# Nanobody design against a Halomicroarcula laminariae DUF7344 protein

The target is a DUF7344 domain-containing protein from Halomicroarcula laminariae, and the sequence used may be just one domain of it.

Target sequence: MTDQAIGYGPLFSVLAHPRRRALVVLLAIAPEGSLDLATAAHVLAVLEDGSGVSTKQVRNVRTSLKRSHQAPLQTADIVEYGTSRLERGPRFGAAVRAIAHAAEKPQTQQ

Starting nanobody: QVQLVESGGGLVQAGGSLRLSCAASGSNLGSYITGWYRQAPGKQRELVAAIIGGVPIAYADSVKGRFTLSRDNAKNTVYLQMNSLKPEDTAVYYCNVVSDSEYWGQGTQVTVSS

Predicted structure:
Amino acid sequence: MTDQAIGYGPLFSVLAHPRRRALVVLLAIAPEGSLDLATAAHVLAVLEDGSGVSTKQVRNVRTSLKRSHQAPLQTADIVEYGTSRLERGPRFGAAVRAIAHAAEKPQTQQ
Amino acid sequence: QVQLVESGGGLVQAGGSLRLSCAASGSNLGSYITGWYRQAPGKQRELVAAIIGGVPIAYADSVKGRFTLSRDNAKNTVYLQMNSLKPEDTAVYYCNVVSDSEYWGQGTQVTVSS
């Protein structure tokens, strides 16, 4: 079986990371359905650390988006990485539904 | 396949309030990110507020503390409560939902007179 047969297990595993969920949300609300990588890093840094983030904090997030998050998000077909822009991938909708579903079902304790 | 009907727009004096509604048919809004956007004449469309499931996730800086987003699951409707309205809030307001596909309403005019 090749990597083309990605089931729901990888989707849930990839989306366990809060930064990846936040990135999916940002791409959903982006006016063009795409987002420049530097902008994504800045917005994510603000969401995580509050207002007044330093240039270094933004750079650290941008590096992480490339080094830690790119492979999982691209392999799961959730996000497409271009040279400087992020786009919605073929399974972007499934990622949105998974996040929305989790936000609606707080009854599952622990 | 999803149809969105916006309502609640109109003319209001500065300081007043309006409640916009985005009612959906064809699918449950709980599976989508729902956003309110606005566009004034000659300006770019901008995000006003967004909600995923039942959780508000974003507000434009210009509306924080004045606008509140909520969802009524039973009515399959997302509301934008707009308080302390200002003339600069004058725009056509659009509802948008995103999941597998993206859907837009036709818009509702909000006019705030001074």

The site is mostly helical, comprising target V25, A28, I29 and a stretch from F92 to E104, with R88 on a strand. Numbering is sequential along each chain and follows no antibody scheme. All structures and binding outcomes here are computed, not measured.

## 1. I33V, G53F, D100E

Binder I33 (CDR1) packs against target V25, A28 and V96, G53 (CDR2) grazes target A100 and E104, and D100 (CDR3) forms a salt bridge with target R97. With these substitutions, predicted binding comes out far weaker than for the starting design. No reliable pose emerges, and the loss cannot be assigned to any one change.

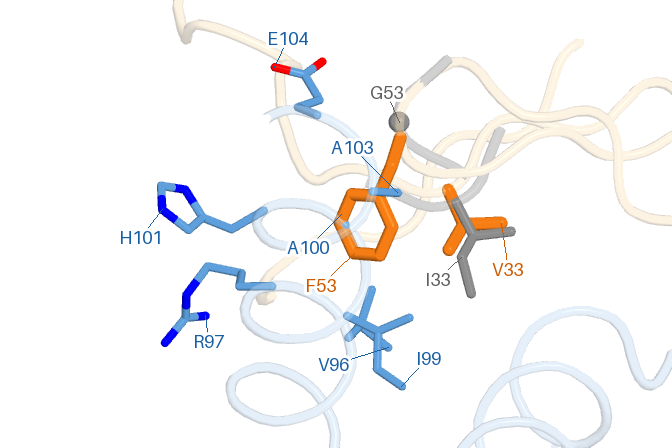
I33V and G53F overlaid on the earlier pose near target V96, A100 and E104, with old side chains gray, new ones orange and target residues blue. Only one of the repeated predictions is pictured each time, with dashes for its possible hydrogen bonds; the text goes by what most predictions agree on, which may be fewer bonds.

## 2. S99G

Binder S99, in CDR3, lightly touches target F92, G93, V96 and R97. By the model's reckoning, the S99G variant is a stronger binder than the running best, and it is carried forward. Glycine still brushes the first three. Removing the side chain may let the loop settle more comfortably against the helix.

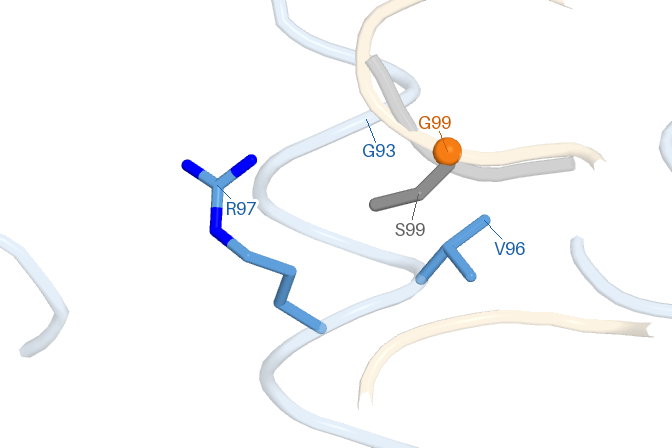
S99G beside target G93, V96 and R97.

## 3. I33V

Binder I33 rests on target V25, A28 and V96. The modeled complex suggests that I33V tightens binding, so it joins the running best. Valine keeps only the A28 contact, perhaps fitting a cramped space better. Candidate 1's loss therefore probably involves its other substitutions.

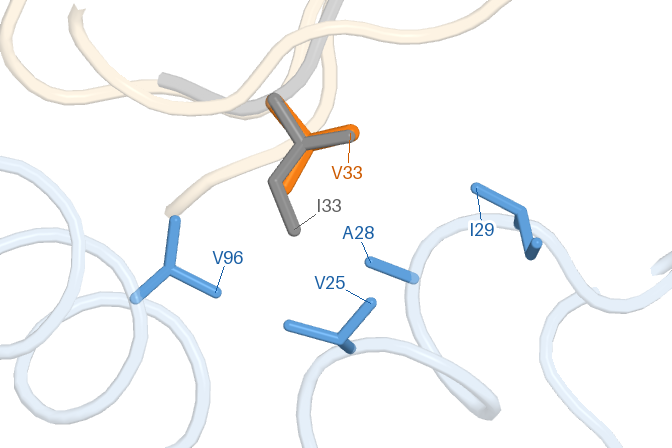
I33V among target V25, A28, I29 and V96.

## 4. S31D, I57V, Y103F

Binder S31 (CDR1) packs on target R97 and hydrogen-bonds to target H101, I57 (CDR2) meets target V25, and Y103 (CDR3) has no steady contact. The trio is expected to strengthen the complex, and all three are kept. The contacts are unchanged. Aspartate's negative charge may suit the nearby arginine, but no substitution can be credited individually.

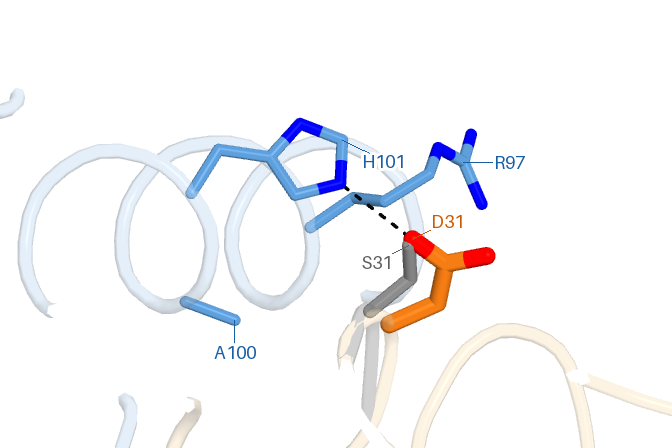
S31D near target R97, A100 and H101.

## 5. N28T

Binder N28, in CDR1, makes no lasting contact with the target. According to the prediction, the N28T variant binds about as well as the running best, which stays. Threonine makes no steady contact either, which probably explains the tie.

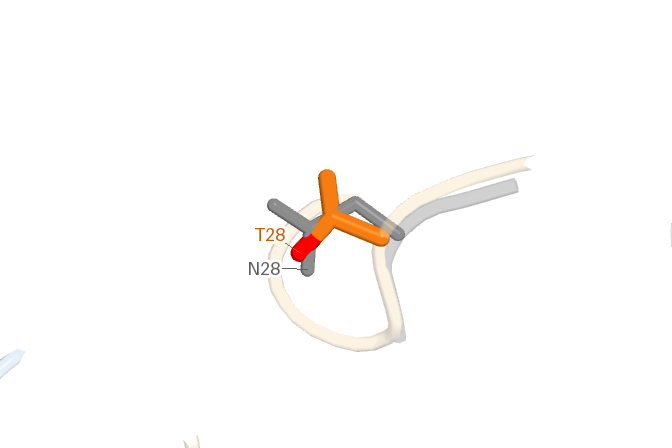
N28T, with no target residue close enough to draw.

## 6. E102Q

Binder E102, in CDR3, forms a salt bridge with target R88. In the E102Q variant, predicted recognition of the target is about equal to that of the running best, so E102 stays. Glutamine hydrogen-bonds to target R88 and the backbone of target P31, while binder Y37 and W104 gain packing on P31. These contacts may offset the lost charge pair.

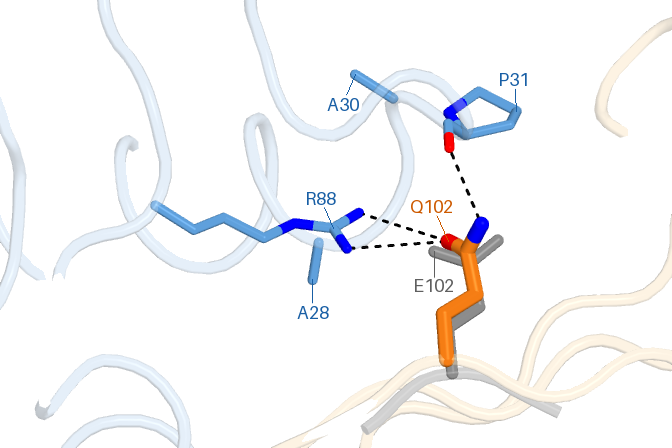
E102Q near target P31 and R88.

## 7. I52F, V98I, E102V

Binder I52 (CDR2) packs against target I99 and A100, V98 (CDR3) against target A28, and E102 pairs with target R88. With these substitutions, computed binding comes out far weaker than for the running best. The model finds no dependable pose. Added bulk and the loss of a polar partner for R88 could each contribute.

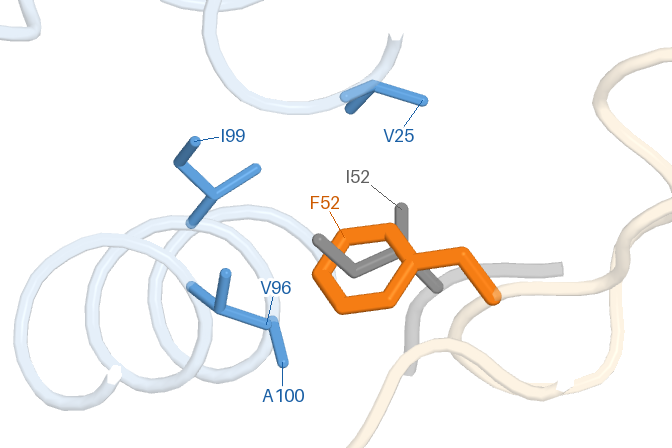
I52F near target V25, V96, I99 and A100.

## 8. G53Y

Binder G53 only skims target A100 and E104. By the model's reckoning, the G53Y variant is a much weaker binder than the running best. Tyrosine packs on target A100, A103 and E104 and hydrogen-bonds to E104, but binder framework residue R71 loses its salt bridge to that glutamate. The ring seems to displace a more valuable interaction.

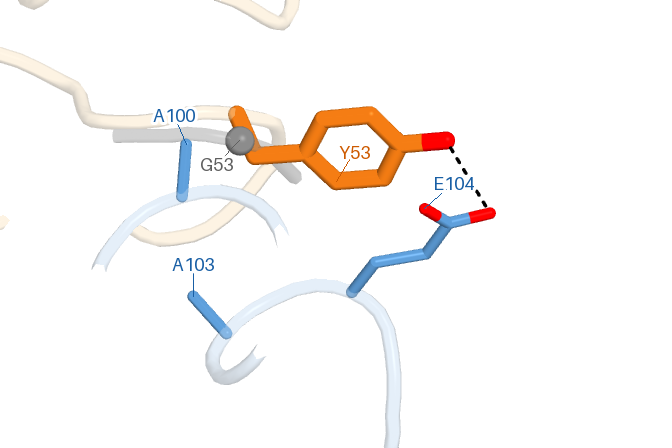
G53Y against target A100, A103 and E104.

## 9. Y32D

Binder Y32, in CDR1, has marginal contact with target V96 and A100. The modeled complex suggests that Y32D hardly changes binding, and the running best stands. Aspartate touches the same pair just as lightly, so the ring probably contributes little.

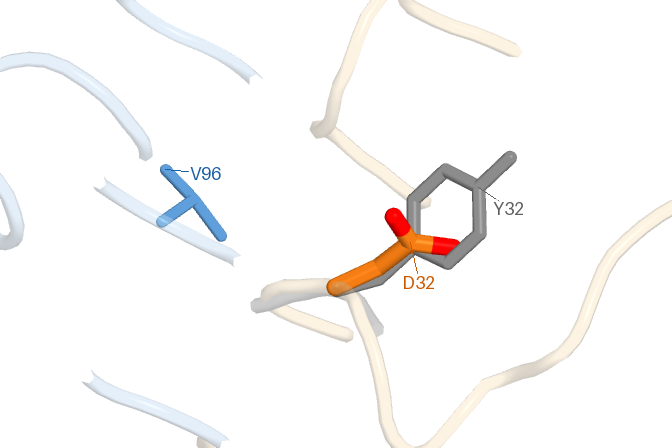
Y32D near target V96.

## 10. G99L

Binder G99 brushes target F92, G93 and V96. G99L is expected to weaken the complex greatly. Leucine packs on target G93, V96 and R97, and R97 trades its salt bridge with binder D100 for one with binder D31. The added bulk probably disturbs how CDR3 sits on the helix.

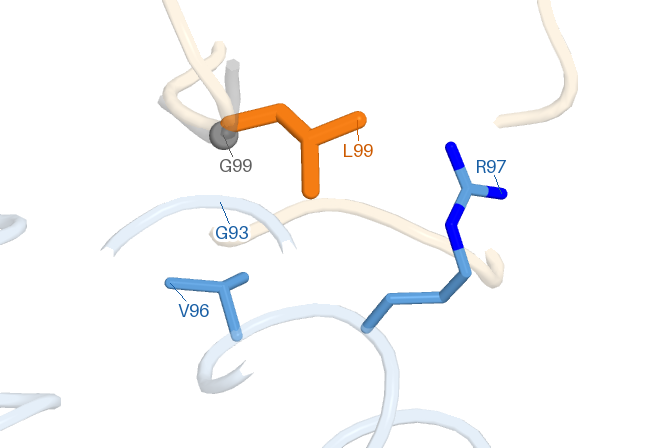
G99L against target G93, V96 and R97.

## 11. I52F

Binder I52 lies on target I99 and A100. According to the prediction, the I52F variant binds far worse than the running best. Phenylalanine keeps both contacts and adds target V25 and V96, but may be too large for the space. This substitution alone could account for candidate 7.

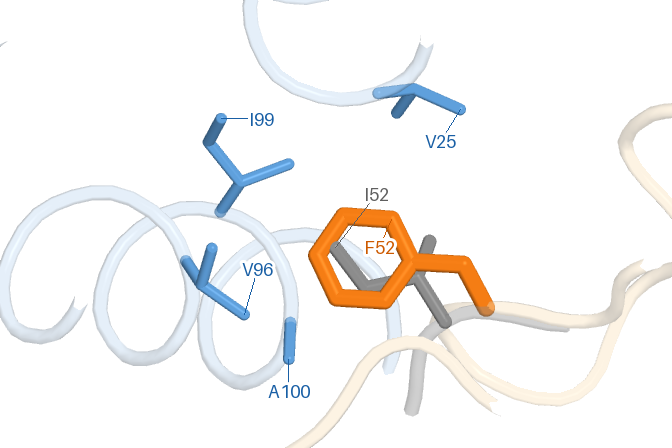
I52F among target V25, V96, I99 and A100.

## 12. G53P, D100F, E102D

Binder G53 grazes target A100 and E104, while D100 and E102 pair with target R97 and R88, respectively. In this variant, predicted recognition is far poorer than in the running best. No convincing pose is found. Proline restricts the backbone, phenylalanine removes a charge and aspartate shortens a reach, but their effects cannot be separated.

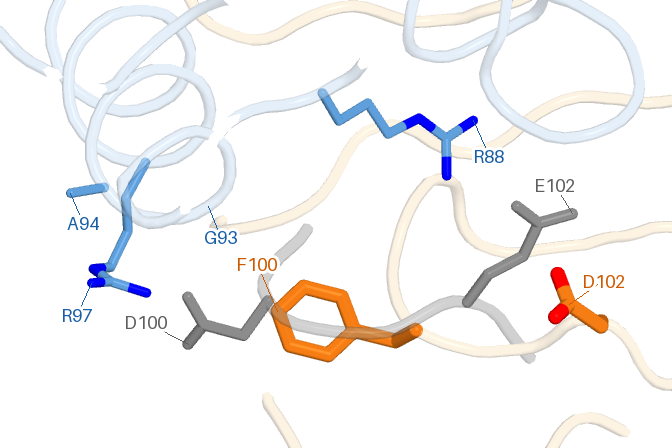
D100F and E102D overlaid on the earlier pose near target R88, G93, A94 and R97.

## 13. G30F, V33R, G99L

Binder G30 (CDR1) skims target A100, H101 and E104, V33 packs on target A28, and G99 brushes target F92, G93 and V96. With all three substitutions, predicted binding comes out far weaker than for the running best. There is no trustworthy pose. G99L already causes a large drop alone, leaving the roles of the other two unresolved.

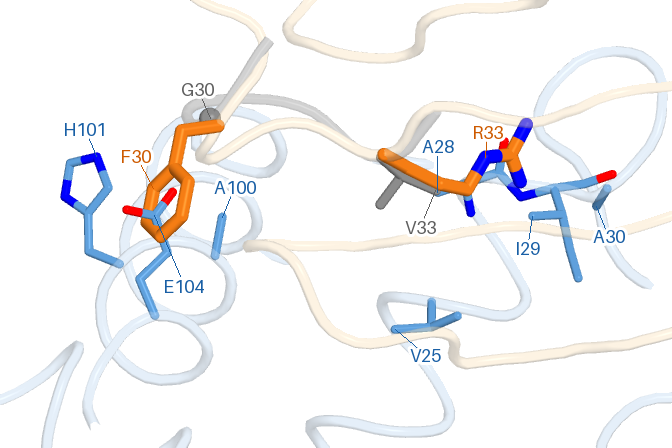
V33R and G30F overlaid on the earlier pose near target V25, A28, A100 and H101.

## 14. G53K

Binder G53 sits at the edge of contact with target A100 and E104. By the model's reckoning, the G53K variant is a far weaker binder than the running best. Although lysine could in principle pair with E104, no reliable pose results. Together with G53Y, this suggests a need for little bulk or for glycine's backbone freedom.

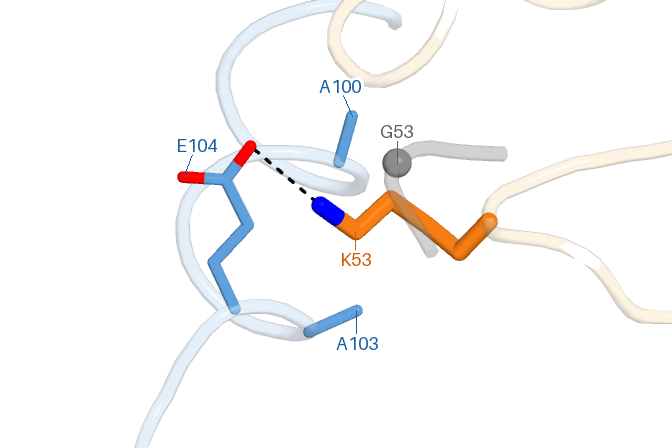
G53K near target A100, A103 and E104.

## 15. V98I

Binder V98 packs against target A28. The modeled complex suggests that V98I loosens binding relative to the running best. Isoleucine keeps the same partner, so the contacts do not explain the drop, though its extra carbon may cause crowding.

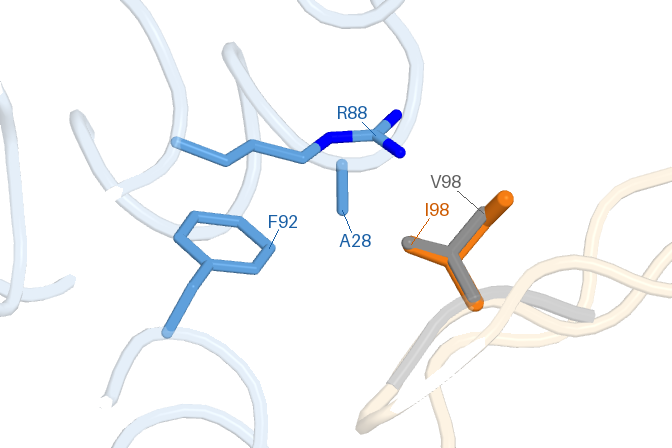
V98I near target A28, R88 and F92.

## 16. G53K, V98L, E102Q

Binder G53 grazes target A100 and E104, V98 meets target A28, and E102 pairs with target R88. This combination is expected to weaken the complex severely. No credible pose is obtained. G53K does the same alone and E102Q alone is roughly neutral, so lysine is a likely cause, while V98L cannot be judged.

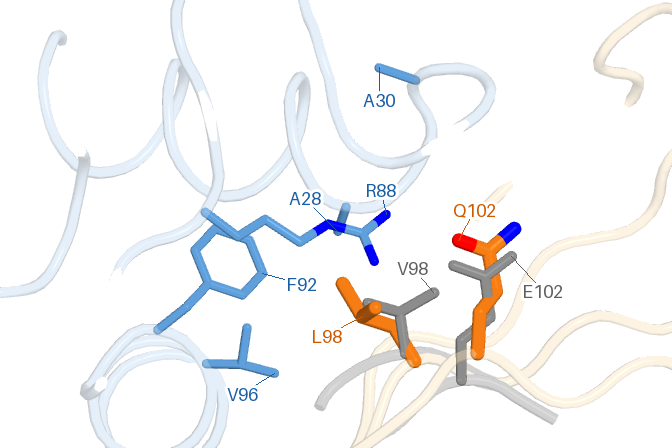
V98L and E102Q overlaid on the earlier pose near target A28, R88 and F92.

## 17. V98A

Binder V98 rests on target A28. According to the prediction, the V98A variant binds much like the running best, so valine stays. Alanine still reaches A28, and binder D100 gains packing on target G93. The position appears to tolerate shrinking better than growing.

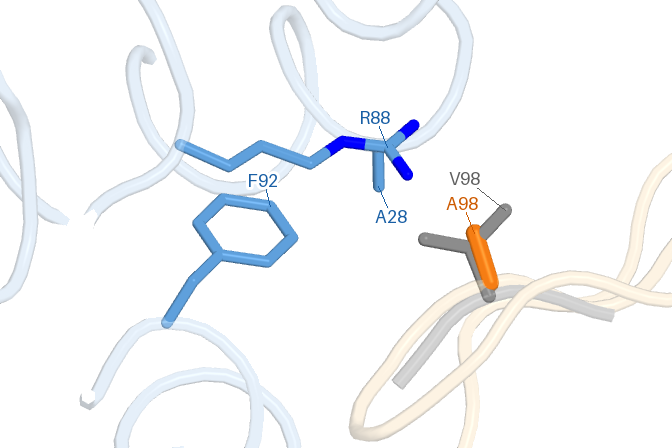
V98A near target A28, R88 and F92.

## 18. G99V

Binder G99 lies lightly against target F92, G93 and V96. In the G99V variant, modeled recognition is far poorer than in the running best. Valine packs on target R97, while binder D31 loses its packing there. With serine, leucine and valine all trailing glycine, space here is probably very tight.

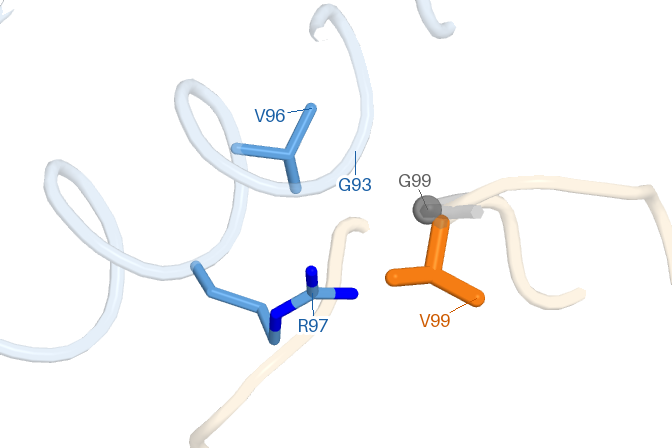
G99V beside target G93, V96 and R97.

## 19. Y32M

Binder Y32 just reaches target V96 and A100. With Y32M, predicted binding comes out about equal to the running best, which is retained. Methionine makes the same faint contacts. As with aspartate, side-chain identity seems to matter little here.

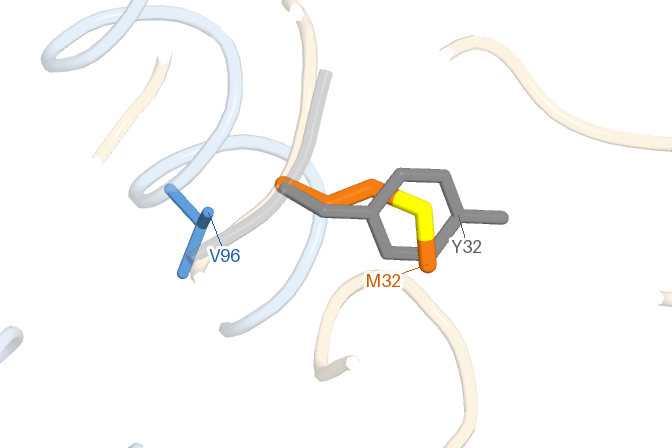
Y32M near target V96.

## The resulting design

The overall best is candidate 4, carrying S31D, I33V, I57V, S99G and Y103F. It is predicted to bind far better than the starting nanobody, with a confidently modeled interface.

Final sequence: QVQLVESGGGLVQAGGSLRLSCAASGSNLGDYVTGWYRQAPGKQRELVAAIIGGVPVAYADSVKGRFTLSRDNAKNTVYLQMNSLKPEDTAVYYCNVVGDSEFWGQGTQVTVSS

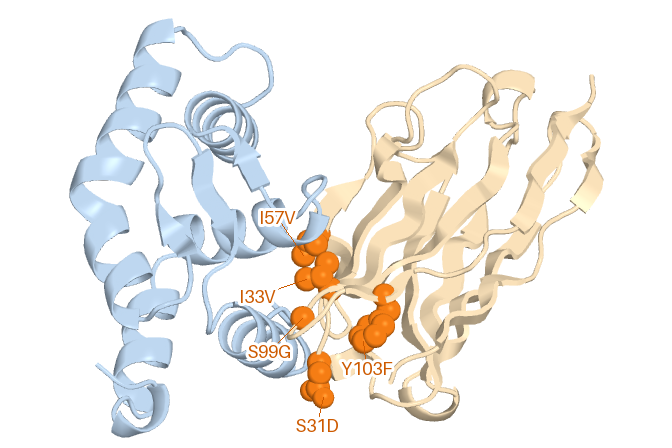
The whole final complex, with the target pale blue, the binder pale orange and side chains that differ from the start as orange spheres.

## What this target wants

The predictions favor compact aliphatic side chains over the target's hydrophobic surface. Binder V33 and V98 cover target A28, with alanine also acceptable at binder position 98. Binder I52 meets target I99 and A100, V55 meets target A103, and V57 meets target V25. From the framework, L47 packs on target I29 and Y37 hydrogen-bonds to its backbone.

Polar partners surround this core. Binder D100 pairs with target R97, R71 with target E104, and E102 with target R88, where glutamine serves about as well. Binder D31 packs on target R97 and hydrogen-bonds to target H101. Binder positions 28 and 32 tolerate the substitutions tried.

Above all, the predictions favor glycine at binder positions 53 and 99, and disfavor a phenylalanine at 52 or an isoleucine at 98. Larger side chains at 52, 53 and 99 can add contacts while lowering predicted binding, so avoid bulk there, especially where it displaces an existing salt bridge.